Designing a minibinder against an MqsA family antitoxin

The target is an MqsA family antitoxin from a type II toxin-antitoxin system of Piscirickettsia, and the sequence used here may be just one domain of it. The binder is a helical protein of 78 residues.

Target sequence: MTKKTQCPLCGEFEVLRQTKAVTHTFKGHKLEVMQPGEYCGACGESILSPADLKATAKEIEQWRSEISGRLTPQDVKRIRNGLKLNQKEAGAIFGGGPNAFSRYENGLARIPKAVEFLFKMLDQYPNETTVRAVSSVINLSCLAFQSKKIKQANR

Starting binder: MSKEPRDVFELLILYIKEVAKSEEVQREMLFQALKSIYKSFGLSKEEMKELLREQEGQIKPPSDEEFEERYEKIIREQ

Here is the predicted structure of the unmutated complex.
């Protein structure tokens, strides 16, 4: 039994949980996604929870990334798996912390451009020698930033 | 020199340009990238100079004096 709830905008009891086709526009391109959410039959407003937004985030980011020539969420996951890294390990090596790669791969955050360059290289040359070379350059950058913070704090 | 060390070095240069906040940090990261390529691929001194020349449009190359000084450190560490 489907219960209609009250719309927070118009006050009518016409809100139902359903899935509607919604069109997104990006750089002159259009994408139609099936957006789950709550919709008011009286005023036409949509009420989207974080879970509703998450349901379509990967598809939308996949599409935007393809148009922009960026790595898609699926590309990020594929490359990480090819490196035999779990998401926490990838976050520790490439930055962003233990939840960063979950967010990139679910379309909830865009992979930083610097990390994308490294991933494109590791996709083309997925061997331990290349991973080691990348890691040493990343570690130097981290150490340089930490040294500056320590000097500034001791002032 | 094969294609792999060229491609890897080029991508490391693009990374360095994105993250280095000063010319000093950029220079240190450049030489770390060279060291890593040297250790990984066993490049000659002339091949390392070639990598630097190929990327001069992306990152300012070191002077010949600076390269020679830093190269000696690189080979001494292994």
């Amino acid at each position: 039994m489907t219960k209609k709830t009250q719309c927070p905008l118009c006050g009518e009891f016409e809100v139902l949980r359903q899935t509607k086709a919604v069109t997104h526009t990006f750089k002159g391109h259009k994408l139609e996604v099936m957006q789950p959410g709550e919709y008011c039959g009286a005023c036409g407003e949509s009420i989207l929870s974080p879970a509703d937004l998450k349901a379509t985030a990967k598809e939308i980011e996949q599409w935007r990334s393809e148009i922009s020539g960026r790595l898609t969420p699926q590309d990020v996951k594929r490359i990480r798996n090819g490196l035999k890294l779990n998401q926490k390990e990838a976050g520790a090596i490439f930055g962003g912390g233990p939840n960063a790669f979950s967010r990139y791969e679910n379309g909830l955050a865009r992979i930083p451009k610097a990390v994308e360059f490294l991933f494109k290289m590791l996709d083309q040359y997925p061997n331990e020698t290349t991973v080691r070379a990348v890691s040493s350059v990343i570690n130097l950058s981290c150490l340089a930033f930490q040294s500056k913070k320590i000097k500034q704090a001791n002032r | 020199m094969s294609k792999e060390p060229r491609d890897v070095f080029e991508l490391l240069i693009l990374y360095i340009k994105e993250v280095a906040k000063s010319e000093e940090v950029q220079r240190e990261m450049l030489f770390q990238a060279l060291k890593s390529i040297y250790k990984s691929f066993g490049l000659s001194k002339e091949e390392m100079k070639e990598l630097l020349r190929e990327q001069e449009g992306q990152i300012k190359p070191p002077s010949d004096e600076e390269f020679e000084e830093r190269y000696e450190k690189i080979i001494r560490e292994q």

The site is a mostly helical surface running from target K113 to about S141. Nonpolar residues such as F117, L118, M121 and V137 lie alongside a loop carrying Y125 and N127. The binder meets it with its first two helices. Below, residues numbered above 100 belong to the target and all others to the binder.

All structures and binding outcomes here are computational predictions, not assay results. Each trial mutates the best design so far, called the incumbent, and is compared with it.

Trial 1 is E4R. Early in helix 1, the binder's E4 rests against target Y125 and hydrogen bonds to N127 and T130. Modeling suggests that the binder loses affinity, so the starting design remains the incumbent. The variant has no reliable placement on the target. Arginine is longer, positive and a hydrogen bond donor, so it may be unable to take over glutamate's role as an acceptor.

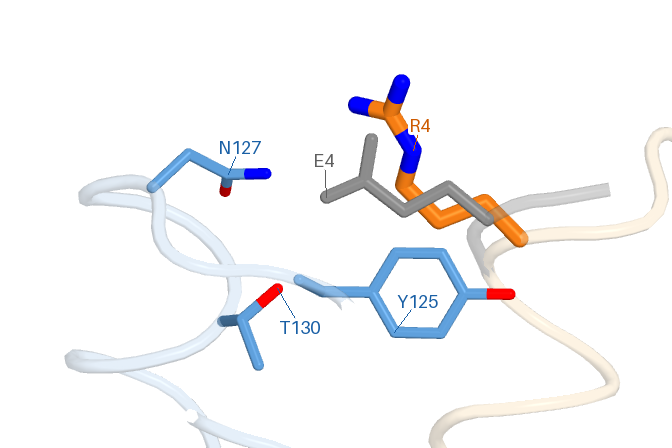
E4R beside Y125, N127 and T130, with the old side chain in gray, the new one in orange and target residues in blue. Only one of the repeated predictions is pictured each time, with dashes for its possible hydrogen bonds; the text follows the consensus of the predictions, so the two can differ.

Trial 2 is S40A+R70Q. S40, in helix 2, lies against target T129, while R70, in helix 4, makes no consistent contact. The variant is predicted to bind better and becomes the incumbent. A40 only grazes T129 and Q70 stays clear of the target, so contacts do not explain the gain. Alanine may stabilize helix 2, but neither mutation can be credited alone.

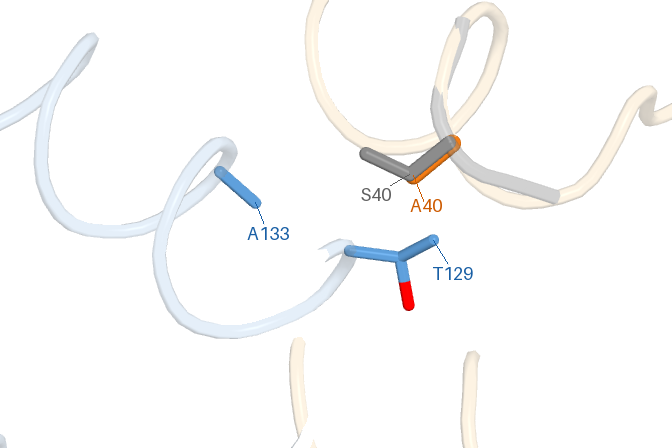
S40A near target T129 and A133.

Trial 3, E4K, again replaces the glutamate facing Y125, N127 and T130. In this binder, the mutation is predicted to reduce binding sharply, and it is dropped. No dependable complex emerges. Together with E4R, this suggests that a long, positive side chain is a poor partner for this polar patch.

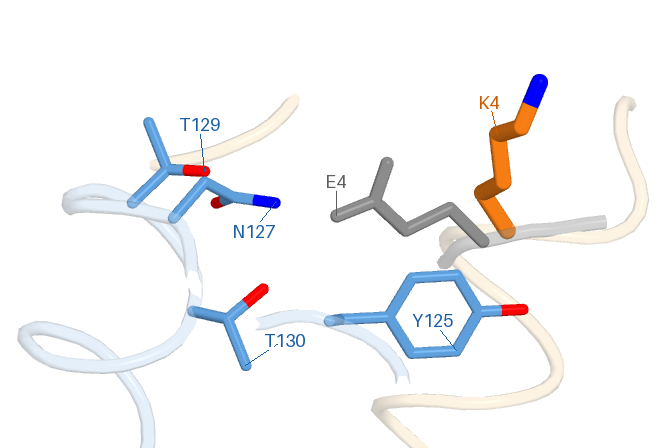
E4K, laid onto the earlier design's pose, with target Y125, N127, T129 and T130.

Trial 4 is I16G+V25F. I16, in helix 1, brushes target V137, and V25, in helix 2, has no regular contact. With both introduced, binding is expected to weaken greatly, and the incumbent stays. The binder's position becomes uncertain. Glycine could loosen helix 1, or phenylalanine could crowd its neighbors.

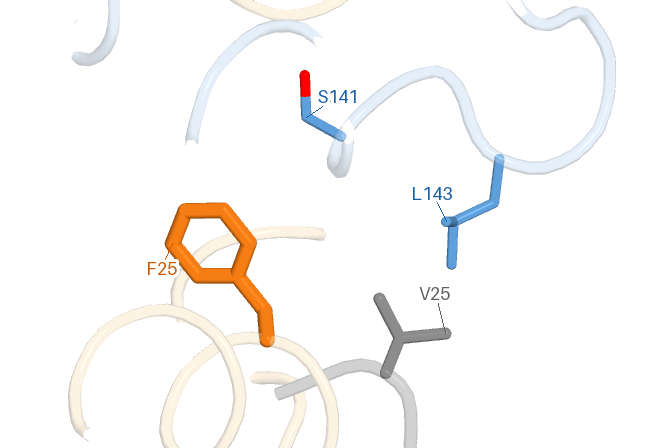
V25F, laid onto the earlier design's pose, near target S141 and L143.

Trial 5 is S36D, at a helix 2 serine that sits against target A133. Modeling suggests a loss of affinity, and serine is kept. The variant finds no convincing pose. A larger, charged group pressed against alanine would probably shed water without gaining a compensating partner.

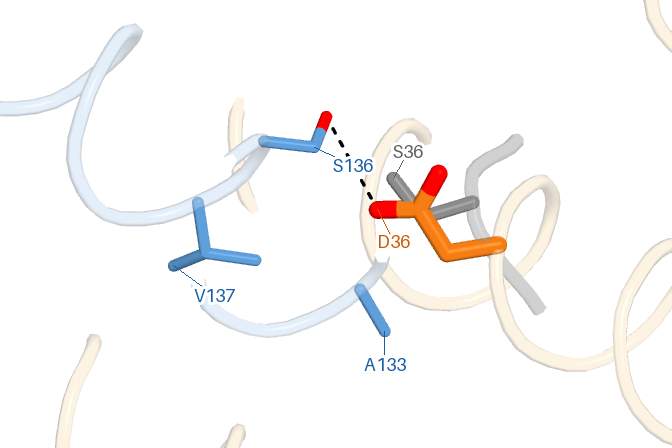
S36D with target A133, S136 and V137.

Trial 6 is Q32R. Q32, also in helix 2, lies across target S136 and L140. Predicted binding is about equal to that of the incumbent, which is retained. R32 touches the same residues, probably because both side chains can pack through their carbon stems while leaving their polar tips near water.

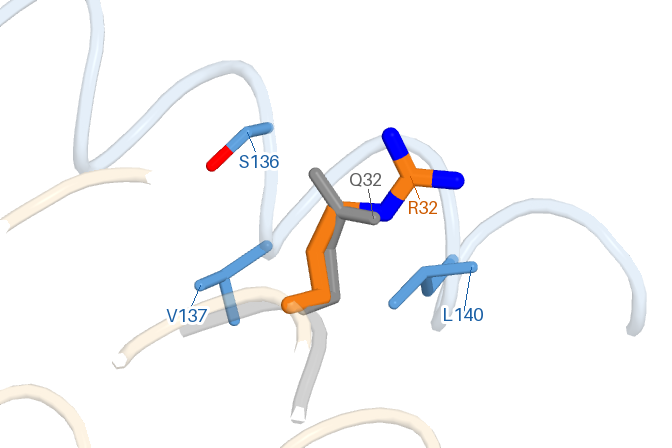
Q32R with target S136, V137 and L140.

Trial 7 is V8S+Q32H. V8, in helix 1, packs against target M121 and Y125, and Q32 against S136 and L140. The pair is predicted to reduce binding severely and is set aside. There is no trustworthy pose to inspect. Serine gives up nonpolar surface and histidine lacks glutamine's flexible stem, so either could contribute.

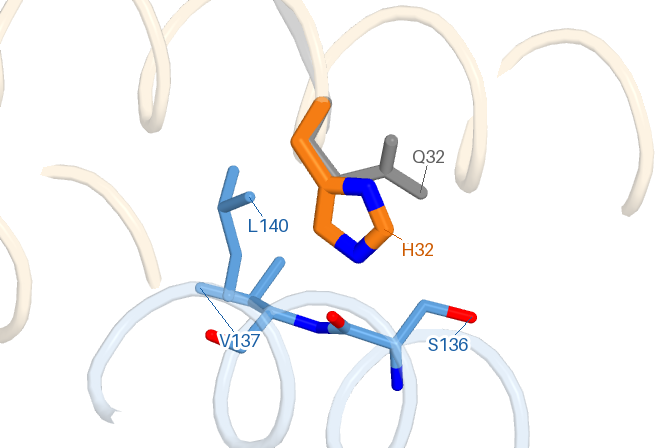
Q32H, laid onto the earlier design's pose, with target S136, V137 and L140.

Trial 8 is L12I+E18S, both in helix 1. L12 contacts target M121 and V137, while E18 reaches K113, A114 and F117. If these mutations are made, binding is expected to become much weaker, so neither is kept. The complex is left poorly defined. Isoleucine branches closer to the backbone and may fit badly, while serine loses both reach and a negative charge near K113.

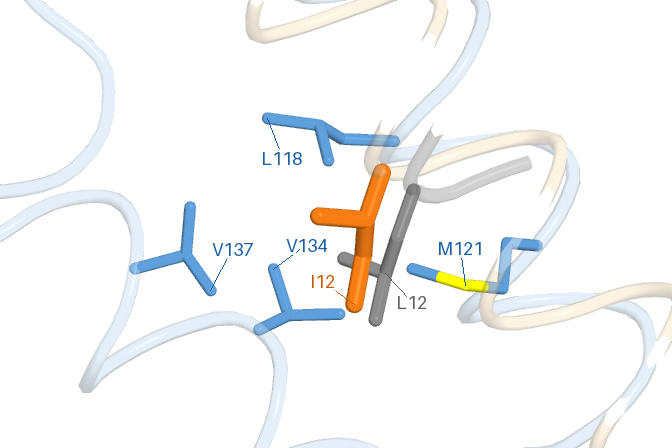
L12I among target L118, M121, V134 and V137.

Trial 9 is K3L, at the start of helix 1, where the lysine only skims target Y125. Modeling suggests a large loss of affinity, and the incumbent stands. The variant cannot be placed with confidence, and so slight an original contact does not explain why.

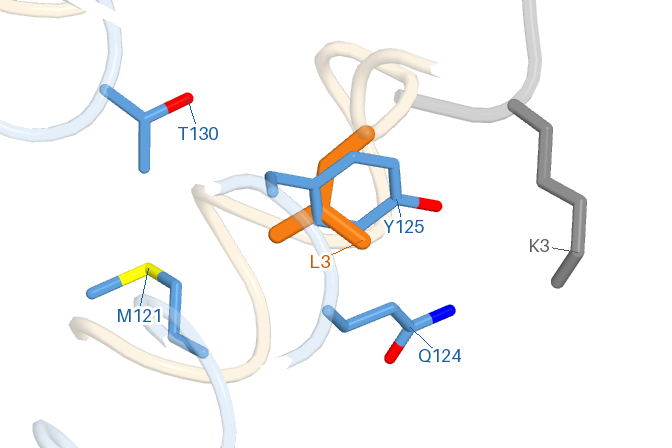
K3L, laid onto the earlier design's pose, near target M121, Q124, Y125 and T130.

Trial 10 is V8M, changing the valine that meets target M121 and Y125. The variant is predicted to bind better and becomes the incumbent. M8 keeps those contacts and extends to T130, although the binder's E4 loses its hydrogen bond to that threonine. A longer, flexible nonpolar side chain probably fills this space more completely.

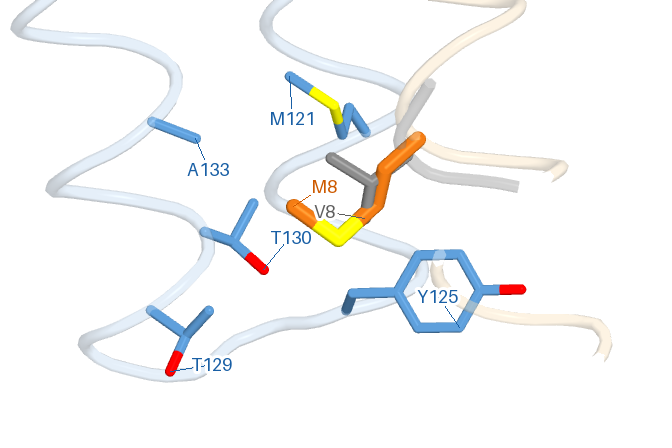
V8M with target M121, Y125, T129, T130 and A133.

Trial 11 is E18L+K21L. E18 touches target K113, A114 and F117, whereas K21, in the loop after helix 1, has no lasting contact in the incumbent. The pair is predicted to cut binding heavily and is discarded. No clear binding pose remains. Both variants lacking E18 fare badly, hinting that its charge matters, but each carries another mutation.

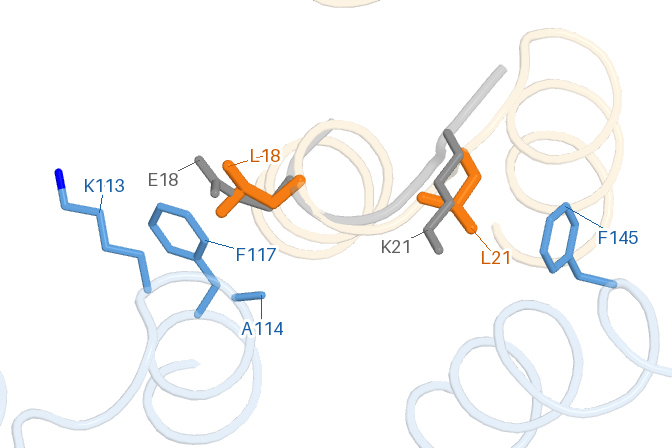
E18L+K21L near target K113, A114, F117 and F145.

Trial 12 is L11A. L11, in the middle of helix 1, packs against target M121. With alanine here, binding is expected to improve greatly, and the variant becomes the incumbent. A11 still touches M121, and the contacts around it rearrange. L12 moves from M121 to V134, Y15 moves from V137 to I138, M8 leaves Y125, and E4 regains its hydrogen bond to T130. The likely explanation is that leucine props the helix away from the target, while alanine lets it settle. Removing bulk can help an entire helix fit.

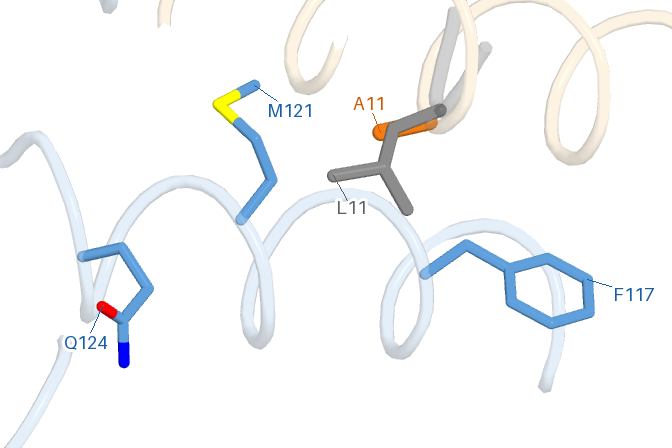
L11A facing target F117, M121 and Q124.

Trial 13 is A33Y, at a helix 2 alanine in faint contact with target V137. Modeling suggests that the binder loses much of its affinity, so alanine stays. The variant has no credible pose. The space beside V137 may be too tight for an aromatic ring.

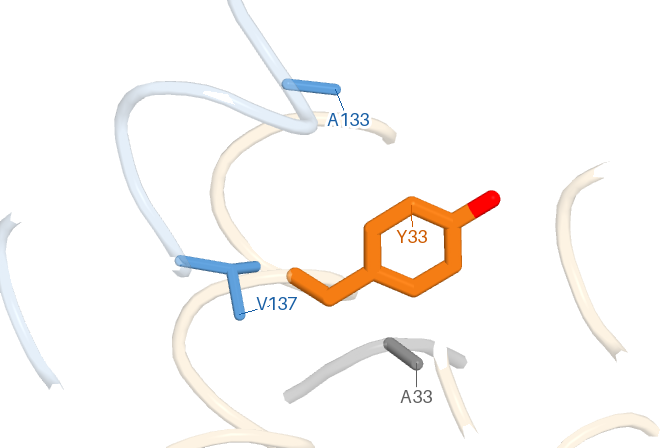
A33Y near target A133 and V137.

Trial 14 is K21V+A33F, changing the loop lysine, which has no steady partner, and the alanine beside target V137. The variant is predicted to bind far worse than the incumbent and is dropped. V21 just reaches K149. F33 packs against V137, but L12 loses V134, I16 loses V137, and Q32 loses a hydrogen bond to S136. The ring seems to gain its contact at its neighbors' expense. This agrees with A33Y, though K21V may contribute.

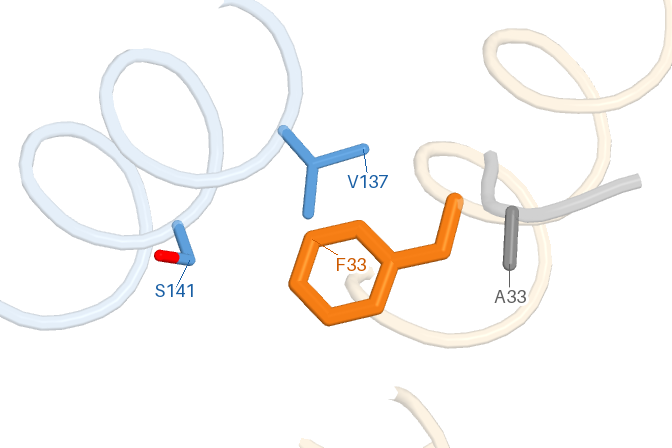
A33F with target V137 and S141.

Trial 15 is D7N+M8F, in helix 1. D7 packs against and hydrogen bonds to target Y125, and M8 touches M121 and T130. These mutations are predicted to reduce binding substantially and are not kept. N7 retains the hydrogen bond but not the packing. F8 adds A133 and V134, and Y15 regains V137, yet E4 loses its bond to T130, I16 leaves V137 and E18 leaves F117. The rigid ring may shift the helix, although the lost charge at position 7 could also matter.

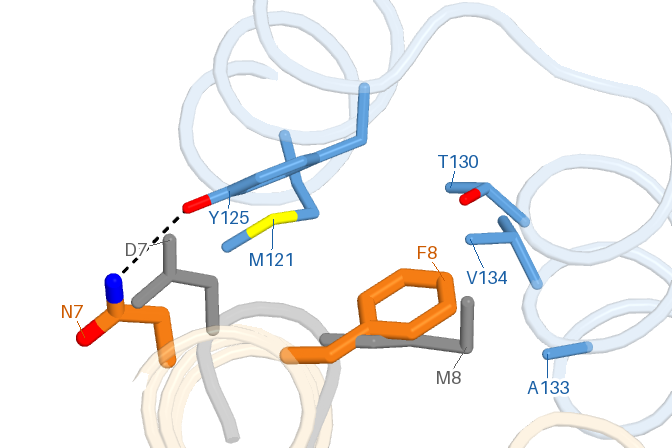
D7N+M8F with target M121, Y125, T130, A133 and V134.

Trial 16 is V19Y+S36D. V19, late in helix 1, grazes target A114, while S36 now both touches A133 and hydrogen bonds to S136. With this pair, binding is expected to weaken markedly, and the incumbent is unchanged. The pose becomes unreliable. S36D was already unfavorable alone, so the tyrosine's effect remains unclear.

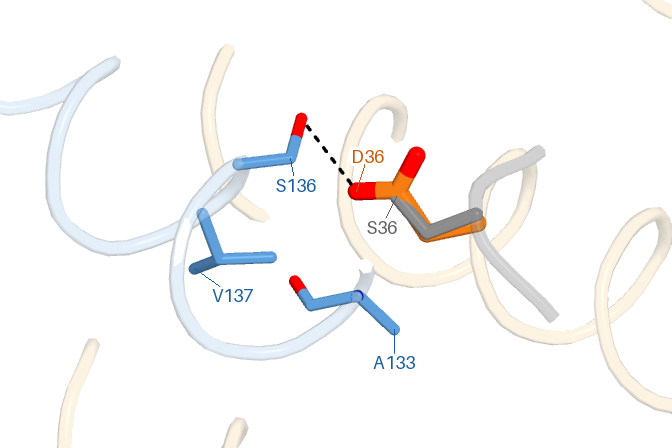
S36D beside target A133, S136 and V137.

Trial 17 is L14H+K21G. L14, in helix 1, leans on target F117, and K21 has no stable contact. Modeling suggests that the binder roughly retains its affinity, and the incumbent stays. H14 also packs against F117, while G21 remains unengaged. Histidine's ring can plausibly stand in for leucine against this aromatic neighbor.

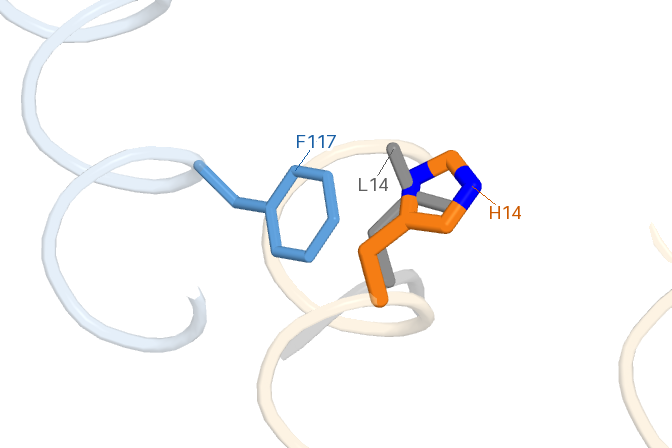
L14H against target F117.

Trial 18 is E4Q+D7E. E4 and D7 both lie against target Y125, with E4 hydrogen bonded to T130 and D7 to Y125. Predicted binding is comparable to the incumbent's, so the pair is not adopted. Q4 and E7 preserve these interactions, though E18 slips off F117. Glutamine keeps glutamate's length and can still accept a hydrogen bond, so a negative charge at position 4 seems dispensable, at least alongside E7.

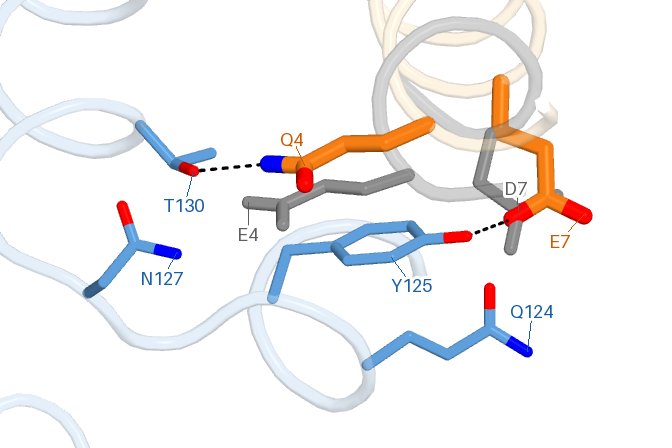
E4Q+D7E with target Q124, Y125, N127 and T130.

Trial 19 is K21Y, at the loop lysine with no consistent target contact. In this binder, the mutation is predicted to leave binding essentially unaltered, and lysine is kept. Y21 packs against target A144 and K148 and hydrogen bonds to the backbone of A144. These peripheral contacts may gain too little to repay the cost of holding a loop still.

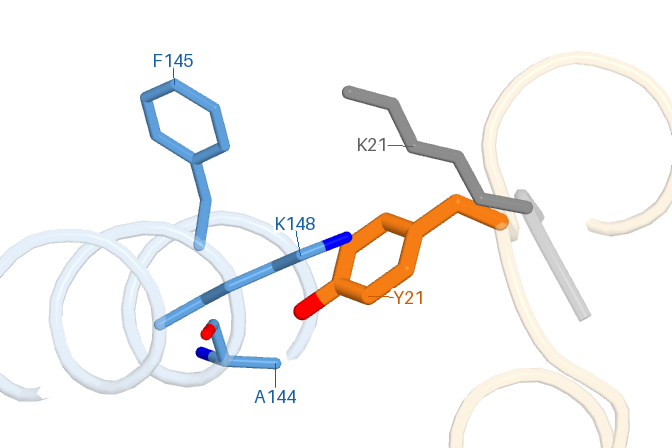
K21Y near target A144, F145 and K148.

The best design overall is the one from trial 12, carrying V8M+L11A+S40A+R70Q. It is predicted to bind far better than the starting design, with a confidently modeled interface.

Final binder: MSKEPRDMFEALILYIKEVAKSEEVQREMLFQALKSIYKAFGLSKEEMKELLREQEGQIKPPSDEEFEEQYEKIIREQ

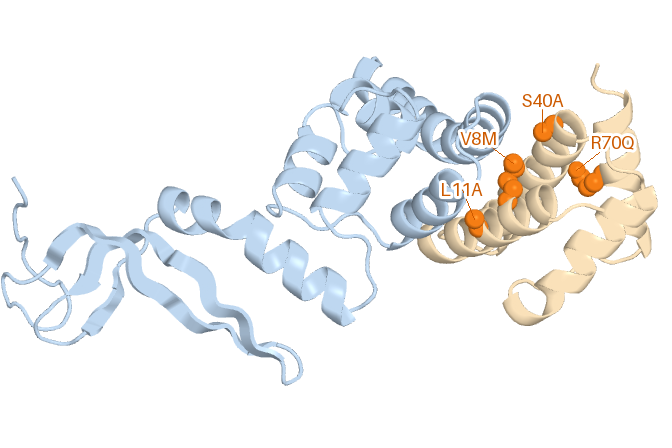
The final complex, with the target in pale blue, the binder in pale orange and side chains that differ from the start as orange spheres.

For this target, the predictions favor a closely seated helix 1 with a nonpolar center. Position 8 suits flexible methionine against target M121 and T130, and position 11 suits small alanine facing M121. L12, Y15 and I16 cover target A114, L118, V134, V137 and I138, while leucine or histidine at 14 can meet F117. Polar residues flank this center: glutamate or glutamine at 4 for T130, an acidic residue at 7 for Y125, and probably glutamate at 18 beside A114 and F117.

On helix 2, the favored arrangement has M29 against target L140 and S141, a long polar side chain at 32 across S136 and L140, and small residues at 33 and 36. The predictions argue against positive charge at 4, leucine at 3, aromatic rings at 33 and aspartate at 36, and less certainly against serine or phenylalanine at 8. Extra contacts from position 21 bring no predicted gain, and added bulk looks useful only where it leaves the neighboring packing intact.